Side-chain replacements in a nanobody against a DUF3805 protein

The target is a DUF3805 domain-containing protein from Gammaproteobacteria, possibly a single domain of it.

Target sequence: MTTANHPLWTAHCPQDWVMETDEDSVLLYDPDNGVGTLEISCFCKEDGSTTAEELLDLAADTIASGARRMDVNLGGMDGLLFFYTEEGMAWKEWYLAAGSCIFFITYDCPEELEGAEDDELVEIIGSLKIK

Starting nanobody (the binder), numbered sequentially along the chain: QVQLQESGGGLVQAGGSLRLSCAASGRLSARDVMGWFRQAPGKEREFVAAILFFLGATNYADSVKGRFTISRDNAKNTVYLQMNSLKPEDTAVYYCAAKRLGRRDGEYDYWGQGTQVTVSS

All structures and changes in binding described here are computed predictions, and none has been checked by measurement.

When Gly102→Ser/Arg103→Pro is introduced into CDR3 in the first trial, the predicted complex is about as tight as that of the starting design, which remains the incumbent, the best design so far. Arg103 hydrogen-bonds to and rests against target Tyr84, whereas proline lies against target Trp91, Glu93 and Thr106. Ser102, like the glycine, only grazes the target. With small gains and losses elsewhere, the exchanges seem to balance.

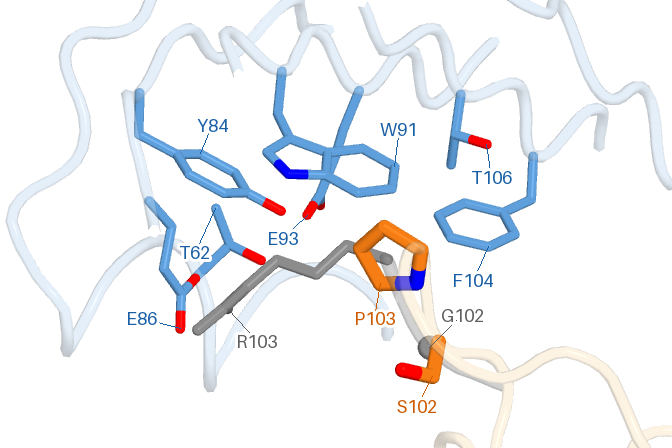
Arg103→Pro/Gly102→Ser near target Tyr84, Trp91, Glu93 and Thr106, with old side chains gray, new ones orange and target residues blue. Here and below, any dashes link polar atoms that lie close in one sampled model; the description keeps to bonds found in a majority of the models.

The Arg103→Pro/Arg104→Gly variant, also altered in CDR3, seemingly has the same predicted affinity as the incumbent and is set aside. Proline keeps contact with target Tyr84, without the hydrogen bond, and adds Trp91. Glycine gives up the salt bridges of Arg104 to target Glu86 and Glu87. Exposed salt bridges compete with water, which may explain why their loss goes unnoticed.

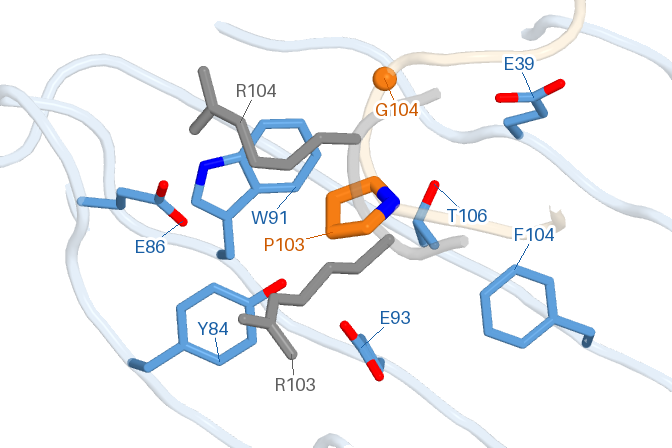
Arg103→Pro/Arg104→Gly near target Tyr84, Glu86 and Trp91.

As long as Gly106→Asn is included in CDR3, the binder is expected to outbind the incumbent, and this variant takes over. Glycine hardly reaches the target, while asparagine hydrogen-bonds to target Glu39 and packs against target Phe104. A neutral amide can donate a hydrogen bond to a carboxylate, a likely source of the gain. Binder Arg31 also trades its hydrogen bonds to target Thr62 and Tyr95 for a salt bridge to Asp61.

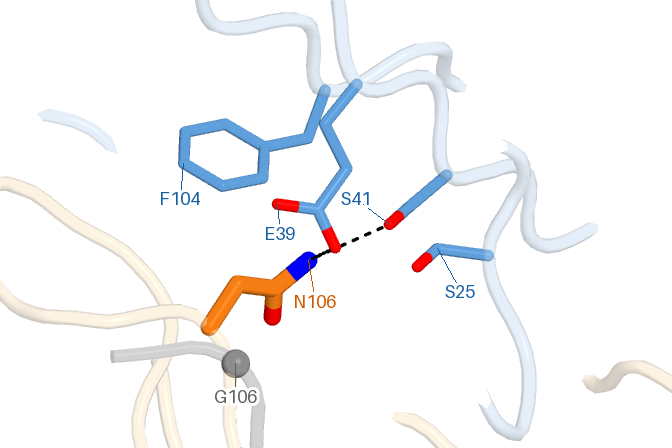
Gly106→Asn beside target Glu39 and Phe104.

The Arg31→Asn/Leu52→Phe/Thr58→Ala/Gly102→Phe variant seems, in the prediction, to bind less strongly than the incumbent and is dropped. In CDR1, Asn31 reduces the salt bridge with target Asp61 to a hydrogen bond. In CDR2, Phe52 meets the same target residues as leucine, Phe43 and Leu58, while Ala58 keeps the backbone pairing with target Cys44 but lacks threonine's side-chain hydrogen bond to it. Phe102 in CDR3 adds packing on target Asp61 and Thr62. Weaker polar contacts may matter, but no single replacement can be blamed.

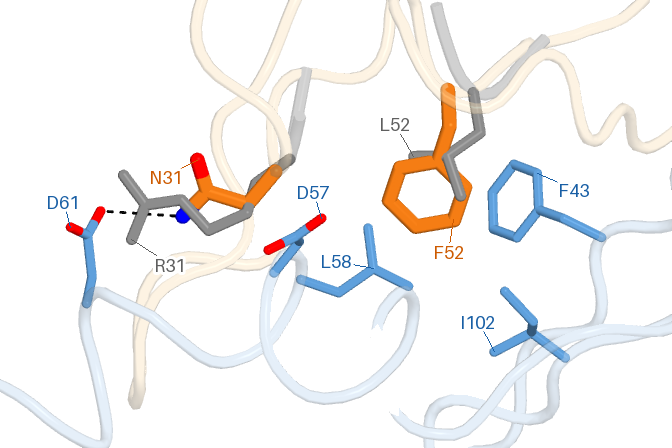
Arg31→Asn/Leu52→Phe near target Phe43, Leu58 and Asp61.

With Leu55→Phe in place in CDR2, the binder plausibly has the same predicted affinity, so the incumbent stays. Leucine rests against target Lys45 and Glu54, and phenylalanine against Glu54 alone. In this setting the larger ring finds no additional partner.

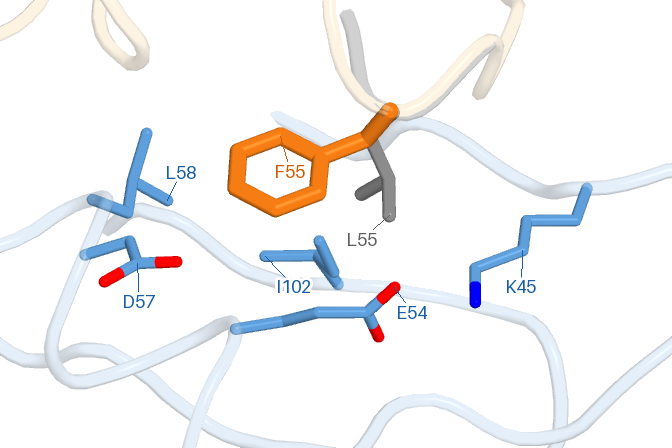
Leu55→Phe beside target Lys45 and Glu54.

Assessed next is Ala30→Phe/Leu55→Glu/Ala57→Pro/Asn106→Asp, which is predicted to fall far below the incumbent and is discarded. Phe30 in CDR1 and Pro57 in CDR2 keep the partners of the alanines they replace. Glu55 leaves target Lys45 and Glu54 for Leu58, and Asp106 puts a negative charge close to target Glu39, where asparagine made a hydrogen bond. Repulsion on this acidic surface is a reasonable suspect, though the trial does not isolate it.

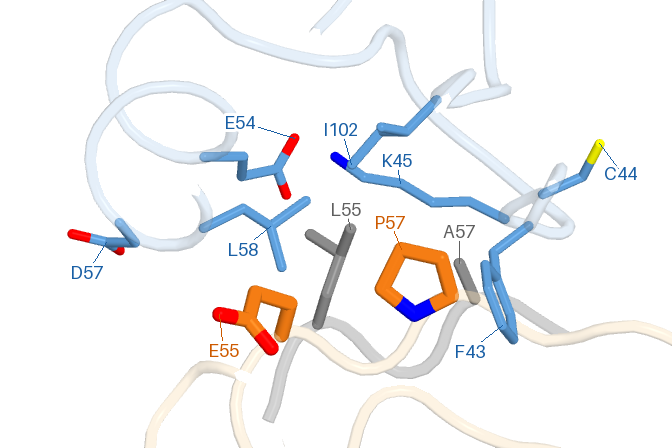
Ala57→Pro/Leu55→Glu near target Phe43, Lys45, Glu54 and Leu58.

When Arg103→Pro/Glu107→Arg is introduced into CDR3, the modelled complex is tighter, and the variant becomes the incumbent. Proline exchanges arginine's polar contacts, here including a salt bridge to target Glu86, for packing on target Trp91, Glu93 and Thr106. Glu107 only brushes target Glu23, whereas arginine forms a salt bridge with target Asp22. Binder Tyr108 gains a backbone hydrogen bond to target Glu23, and binder Arg31 returns to target Thr62 and Tyr95. Earlier pairs containing Pro103 were neutral, so the charge reversal is the likelier cause, although it is never tried alone.

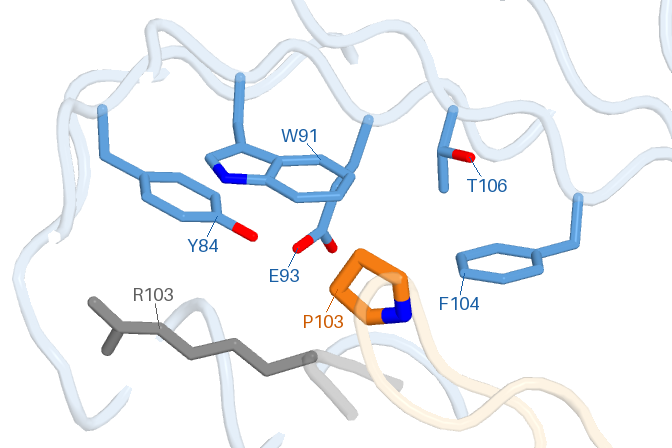
Arg103→Pro near target Tyr84, Trp91, Glu93 and Thr106, with the old binder laid onto the new pose.

Seemingly, the Ala57→Gly variant's predicted affinity equals that of the incumbent, which is retained. Alanine in this CDR2 position lies against target Phe43, Cys44 and Lys45, and glycine only skims them. The methyl group's packing appears dispensable.

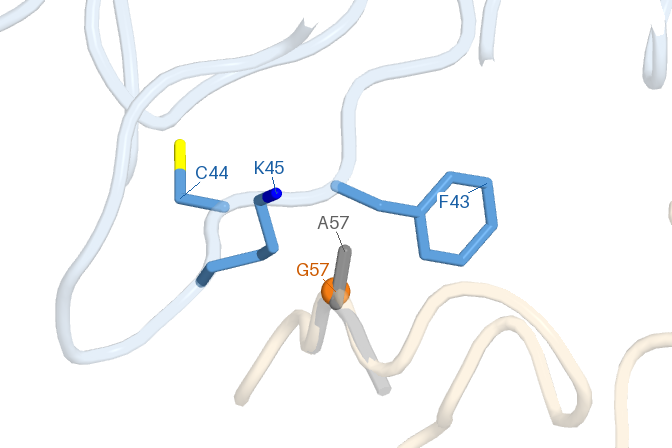
Ala57→Gly beside target Phe43, Cys44 and Lys45.

As long as Leu55→Phe/Ala57→Gly/Gly102→Thr/Arg104→Gly is included, the binder is expected to outbind the incumbent, and all these replacements are carried forward. Where leucine touched target Lys45 and Glu54, Phe55 now also reaches target Phe43, Thr50 and Ile102. Phe55 and Gly57 were each neutral alone, so a tempting inference is that removing the methyl group lets the ring settle into this partly hydrophobic patch. The CDR3 replacements may contribute too. Thr102 makes little contact and Gly104 sheds the salt bridges to target Glu86 and Glu87, but binder Pro103 gains packing on target Phe104.

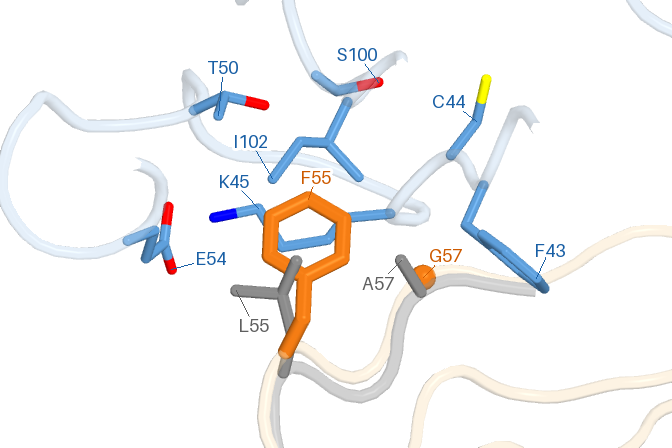
Leu55→Phe/Ala57→Gly near target Phe43, Lys45, Thr50, Glu54 and Ile102.

It seems that the Leu52→Tyr/Phe55→Gly/Gly56→Asp/Pro103→Val variant is predicted to bind far less strongly than the incumbent, and it is rejected. No reliable pose emerges, so new contacts cannot explain the result. The replacements remove the ring at 55, add polar bulk elsewhere in CDR2 and take away the proline that lay against target Trp91 and Phe104. Any of these could be costly.

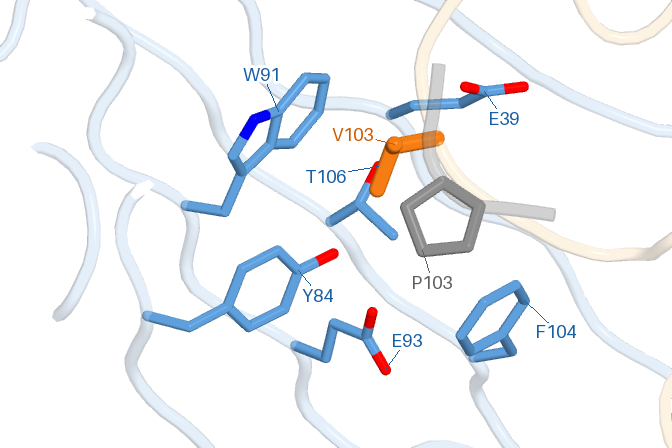
Pro103→Val near target Trp91, Glu93, Phe104 and Thr106.

With Thr58→Ile/Leu101→Tyr in place, the binder plausibly binds worse by the prediction, and the incumbent stands. Ile58 preserves the backbone pairing of CDR2 with target Cys44 and touches target Glu46, but has no hydroxyl for the side-chain hydrogen bond. In CDR3, Tyr101 keeps target Phe104 and trades Phe43 for Thr106, while binder Pro103 loses target Phe104. Both trials that remove the Thr58 hydroxyl fare worse, though each has other changes.

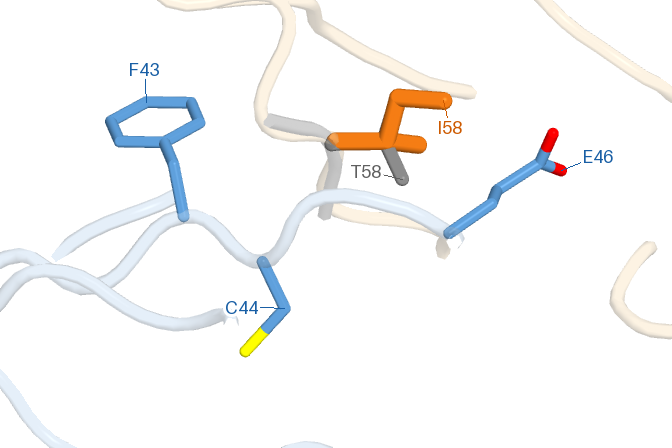
Thr58→Ile beside target Phe43, Cys44 and Glu46.

Assessed alone, Gly57→Asp is predicted to underperform the incumbent by a wide margin and is not kept. Locally it looks attractive, since aspartate packs against target Phe43 and Cys44 and forms a salt bridge with Lys45, all of which glycine only skims. However, binder Phe55 loses those same Phe43 and Lys45 residues and moves toward target Asp57, which binder Ala30 no longer touches. The aspartate probably crowds out the ring, and may also pay for shedding water. A new salt bridge has to be weighed against what it displaces.

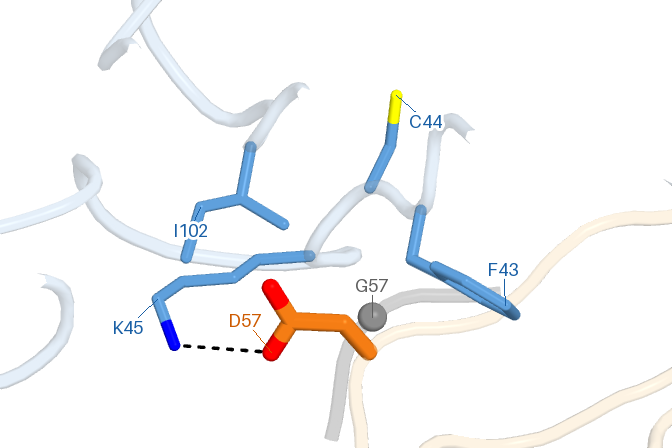
Gly57→Asp beside target Phe43, Cys44 and Lys45.

When Tyr108→Trp is introduced into CDR3, the computed complex is about as tight as before, and the incumbent is unchanged. Both rings lie against target Glu23 and Asp24 and hydrogen-bond to Asp24, although the backbone bond to Glu23 disappears. An aromatic side chain carrying a hydrogen-bond donor seems to suffice.

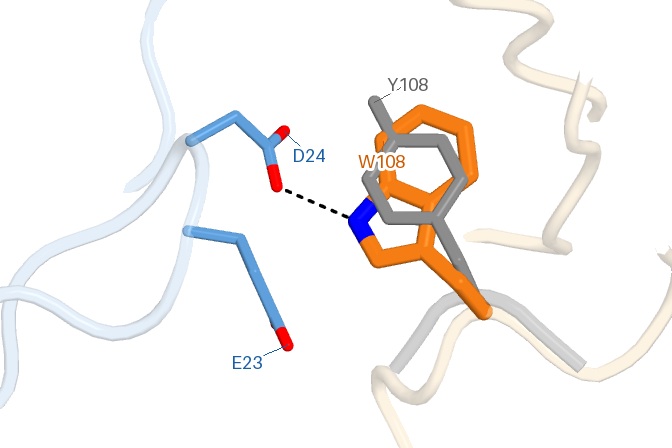
Tyr108→Trp beside target Glu23 and Asp24.

The Arg31→Leu/Lys99→Asn/Pro103→Met/Asn106→Lys variant seemingly has a far lower predicted affinity than the incumbent and is abandoned. The pose shifts, and Leu31, Asn99 and Lys106 find no stable partners. Gone are the hydrogen bonds from Arg31 to target Leu58, Thr62 and Tyr95, the salt bridge from Lys99 to target Asp24, and the hydrogen bonds from Asn106 to target Glu39 and Ser41. Met103 only grazes the surface. The individual costs cannot be separated.

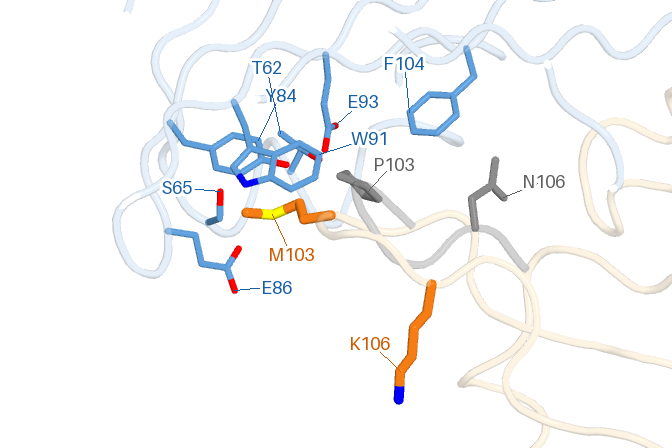
Pro103→Met/Asn106→Lys near target Tyr84, Trp91, Glu93 and Phe104.

As long as Gly56→Ser/Asn59→Ala is included in CDR2, the binder is expected to trail the incumbent badly, so the pair is left behind. Asn59 hydrogen-bonds to the backbone of target Asp24 and Cys42 and packs against Leu8 and Phe43, whereas alanine keeps only Phe43. Position 56 makes little contact either way. Losing the amide is the most visible explanation, but the loop may also need glycine's flexibility.

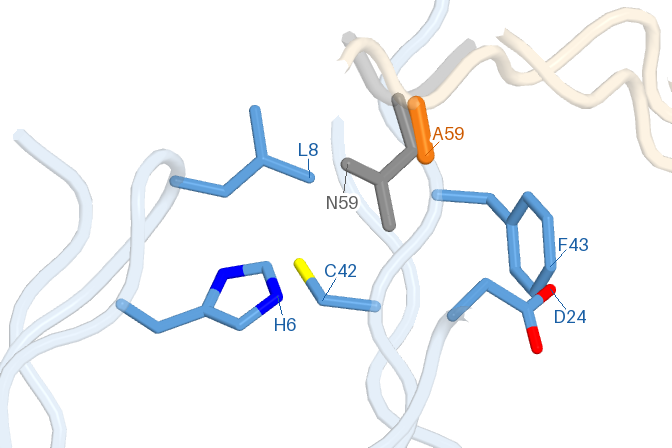
Asn59→Ala near target Leu8, Asp24, Cys42 and Phe43.

It seems that the Gly104→Ala variant binds about as strongly as the incumbent in the prediction, and glycine stays. The added methyl group in CDR3 turns a glancing contact with target Trp91 into packing, apparently too small a change to matter.

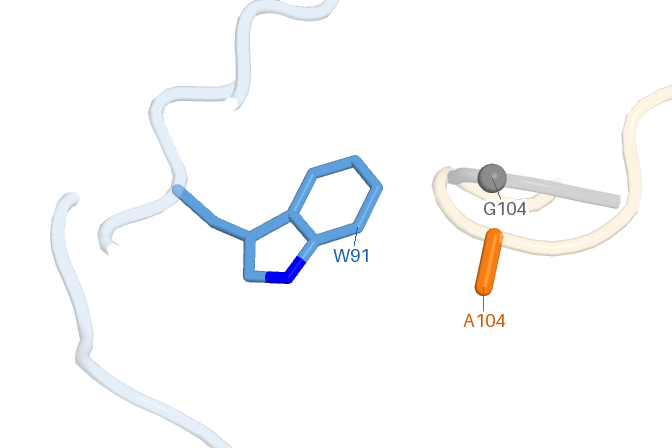
Gly104→Ala beside target Trp91.

With Leu52→Phe in place in CDR2, the binder plausibly binds worse in the model, and the incumbent holds. Phenylalanine keeps leucine's contacts with target Phe43 and Leu58 and adds Ile102, while binder Arg107 gains a salt bridge to target Glu23. These contacts do not explain the decline. A rigid ring may fit less comfortably than leucine, consistent with the poorer results of the earlier combinations containing Phe52 or Tyr52.

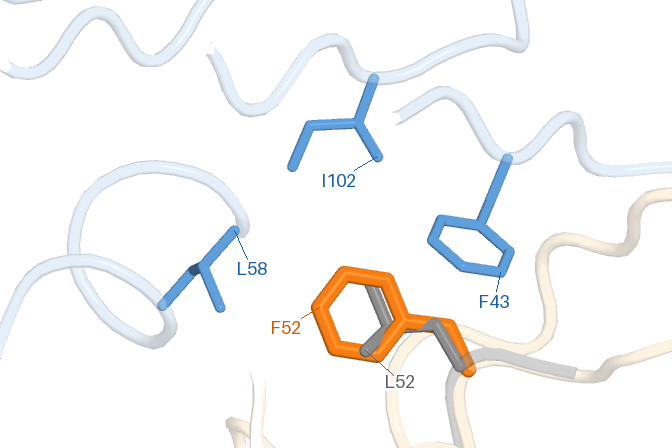
Leu52→Phe beside target Phe43, Leu58 and Ile102.

The best design overall carries Leu55→Phe/Ala57→Gly/Gly102→Thr/Arg103→Pro/Arg104→Gly/Gly106→Asn/Glu107→Arg. It has a confidently modelled interface and is predicted to bind far better than the starting nanobody.

Final sequence: QVQLQESGGGLVQAGGSLRLSCAASGRLSARDVMGWFRQAPGKEREFVAAILFFFGGTNYADSVKGRFTISRDNAKNTVYLQMNSLKPEDTAVYYCAAKRLTPGDNRYDYWGQGTQVTVSS

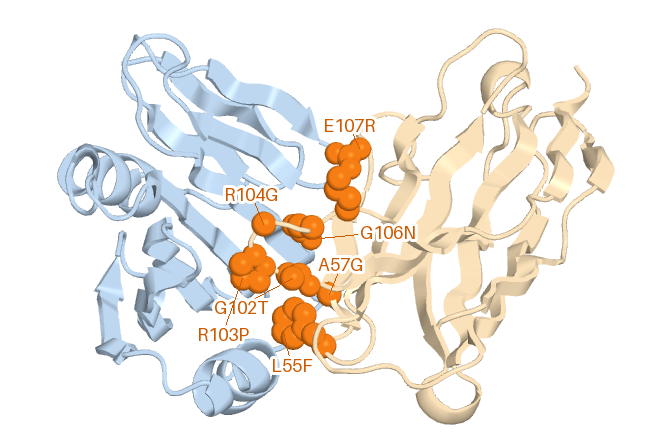
The whole final complex, with the target pale blue, the binder pale orange and side chains that differ from the start shown as orange spheres.

Against this target, the predictions favor well-fitted hydrophobic packing around target Phe43, supplied by binder Val33, Leu52, Phe55 and Leu101, with glycine at 57 apparently leaving room for the ring at 55. Nearby, they favor keeping binder Gly56 and the small polar side chains of Thr58 and Asn59, which hydrogen-bond to the target's backbone. Binder Pro103 is a compact partner for target Trp91 and Phe104.

On the acidic parts of the target, the predictions favor hydrogen-bond donors and well-placed positive charges. Binder Asn106 meets target Glu39, Arg107 meets Asp22, Lys99 meets Asp24 and Arg100 meets Asp61, while binder Arg31 bonds to target Thr62 and Tyr95. Tyrosine or tryptophan at binder position 108 covers target Glu23 and Asp24, supported by framework Phe37 and Phe47. Binder positions 102 and 104 appear tolerant of small residues.

The clearest things to avoid are aspartate at binder position 57 and phenylalanine at 52, each unfavorable alone. On evidence from combinations only, the predictions also argue against acidic residues at 55 or 106 and against stripping the polar side chains from 31, 58, 59 or 99.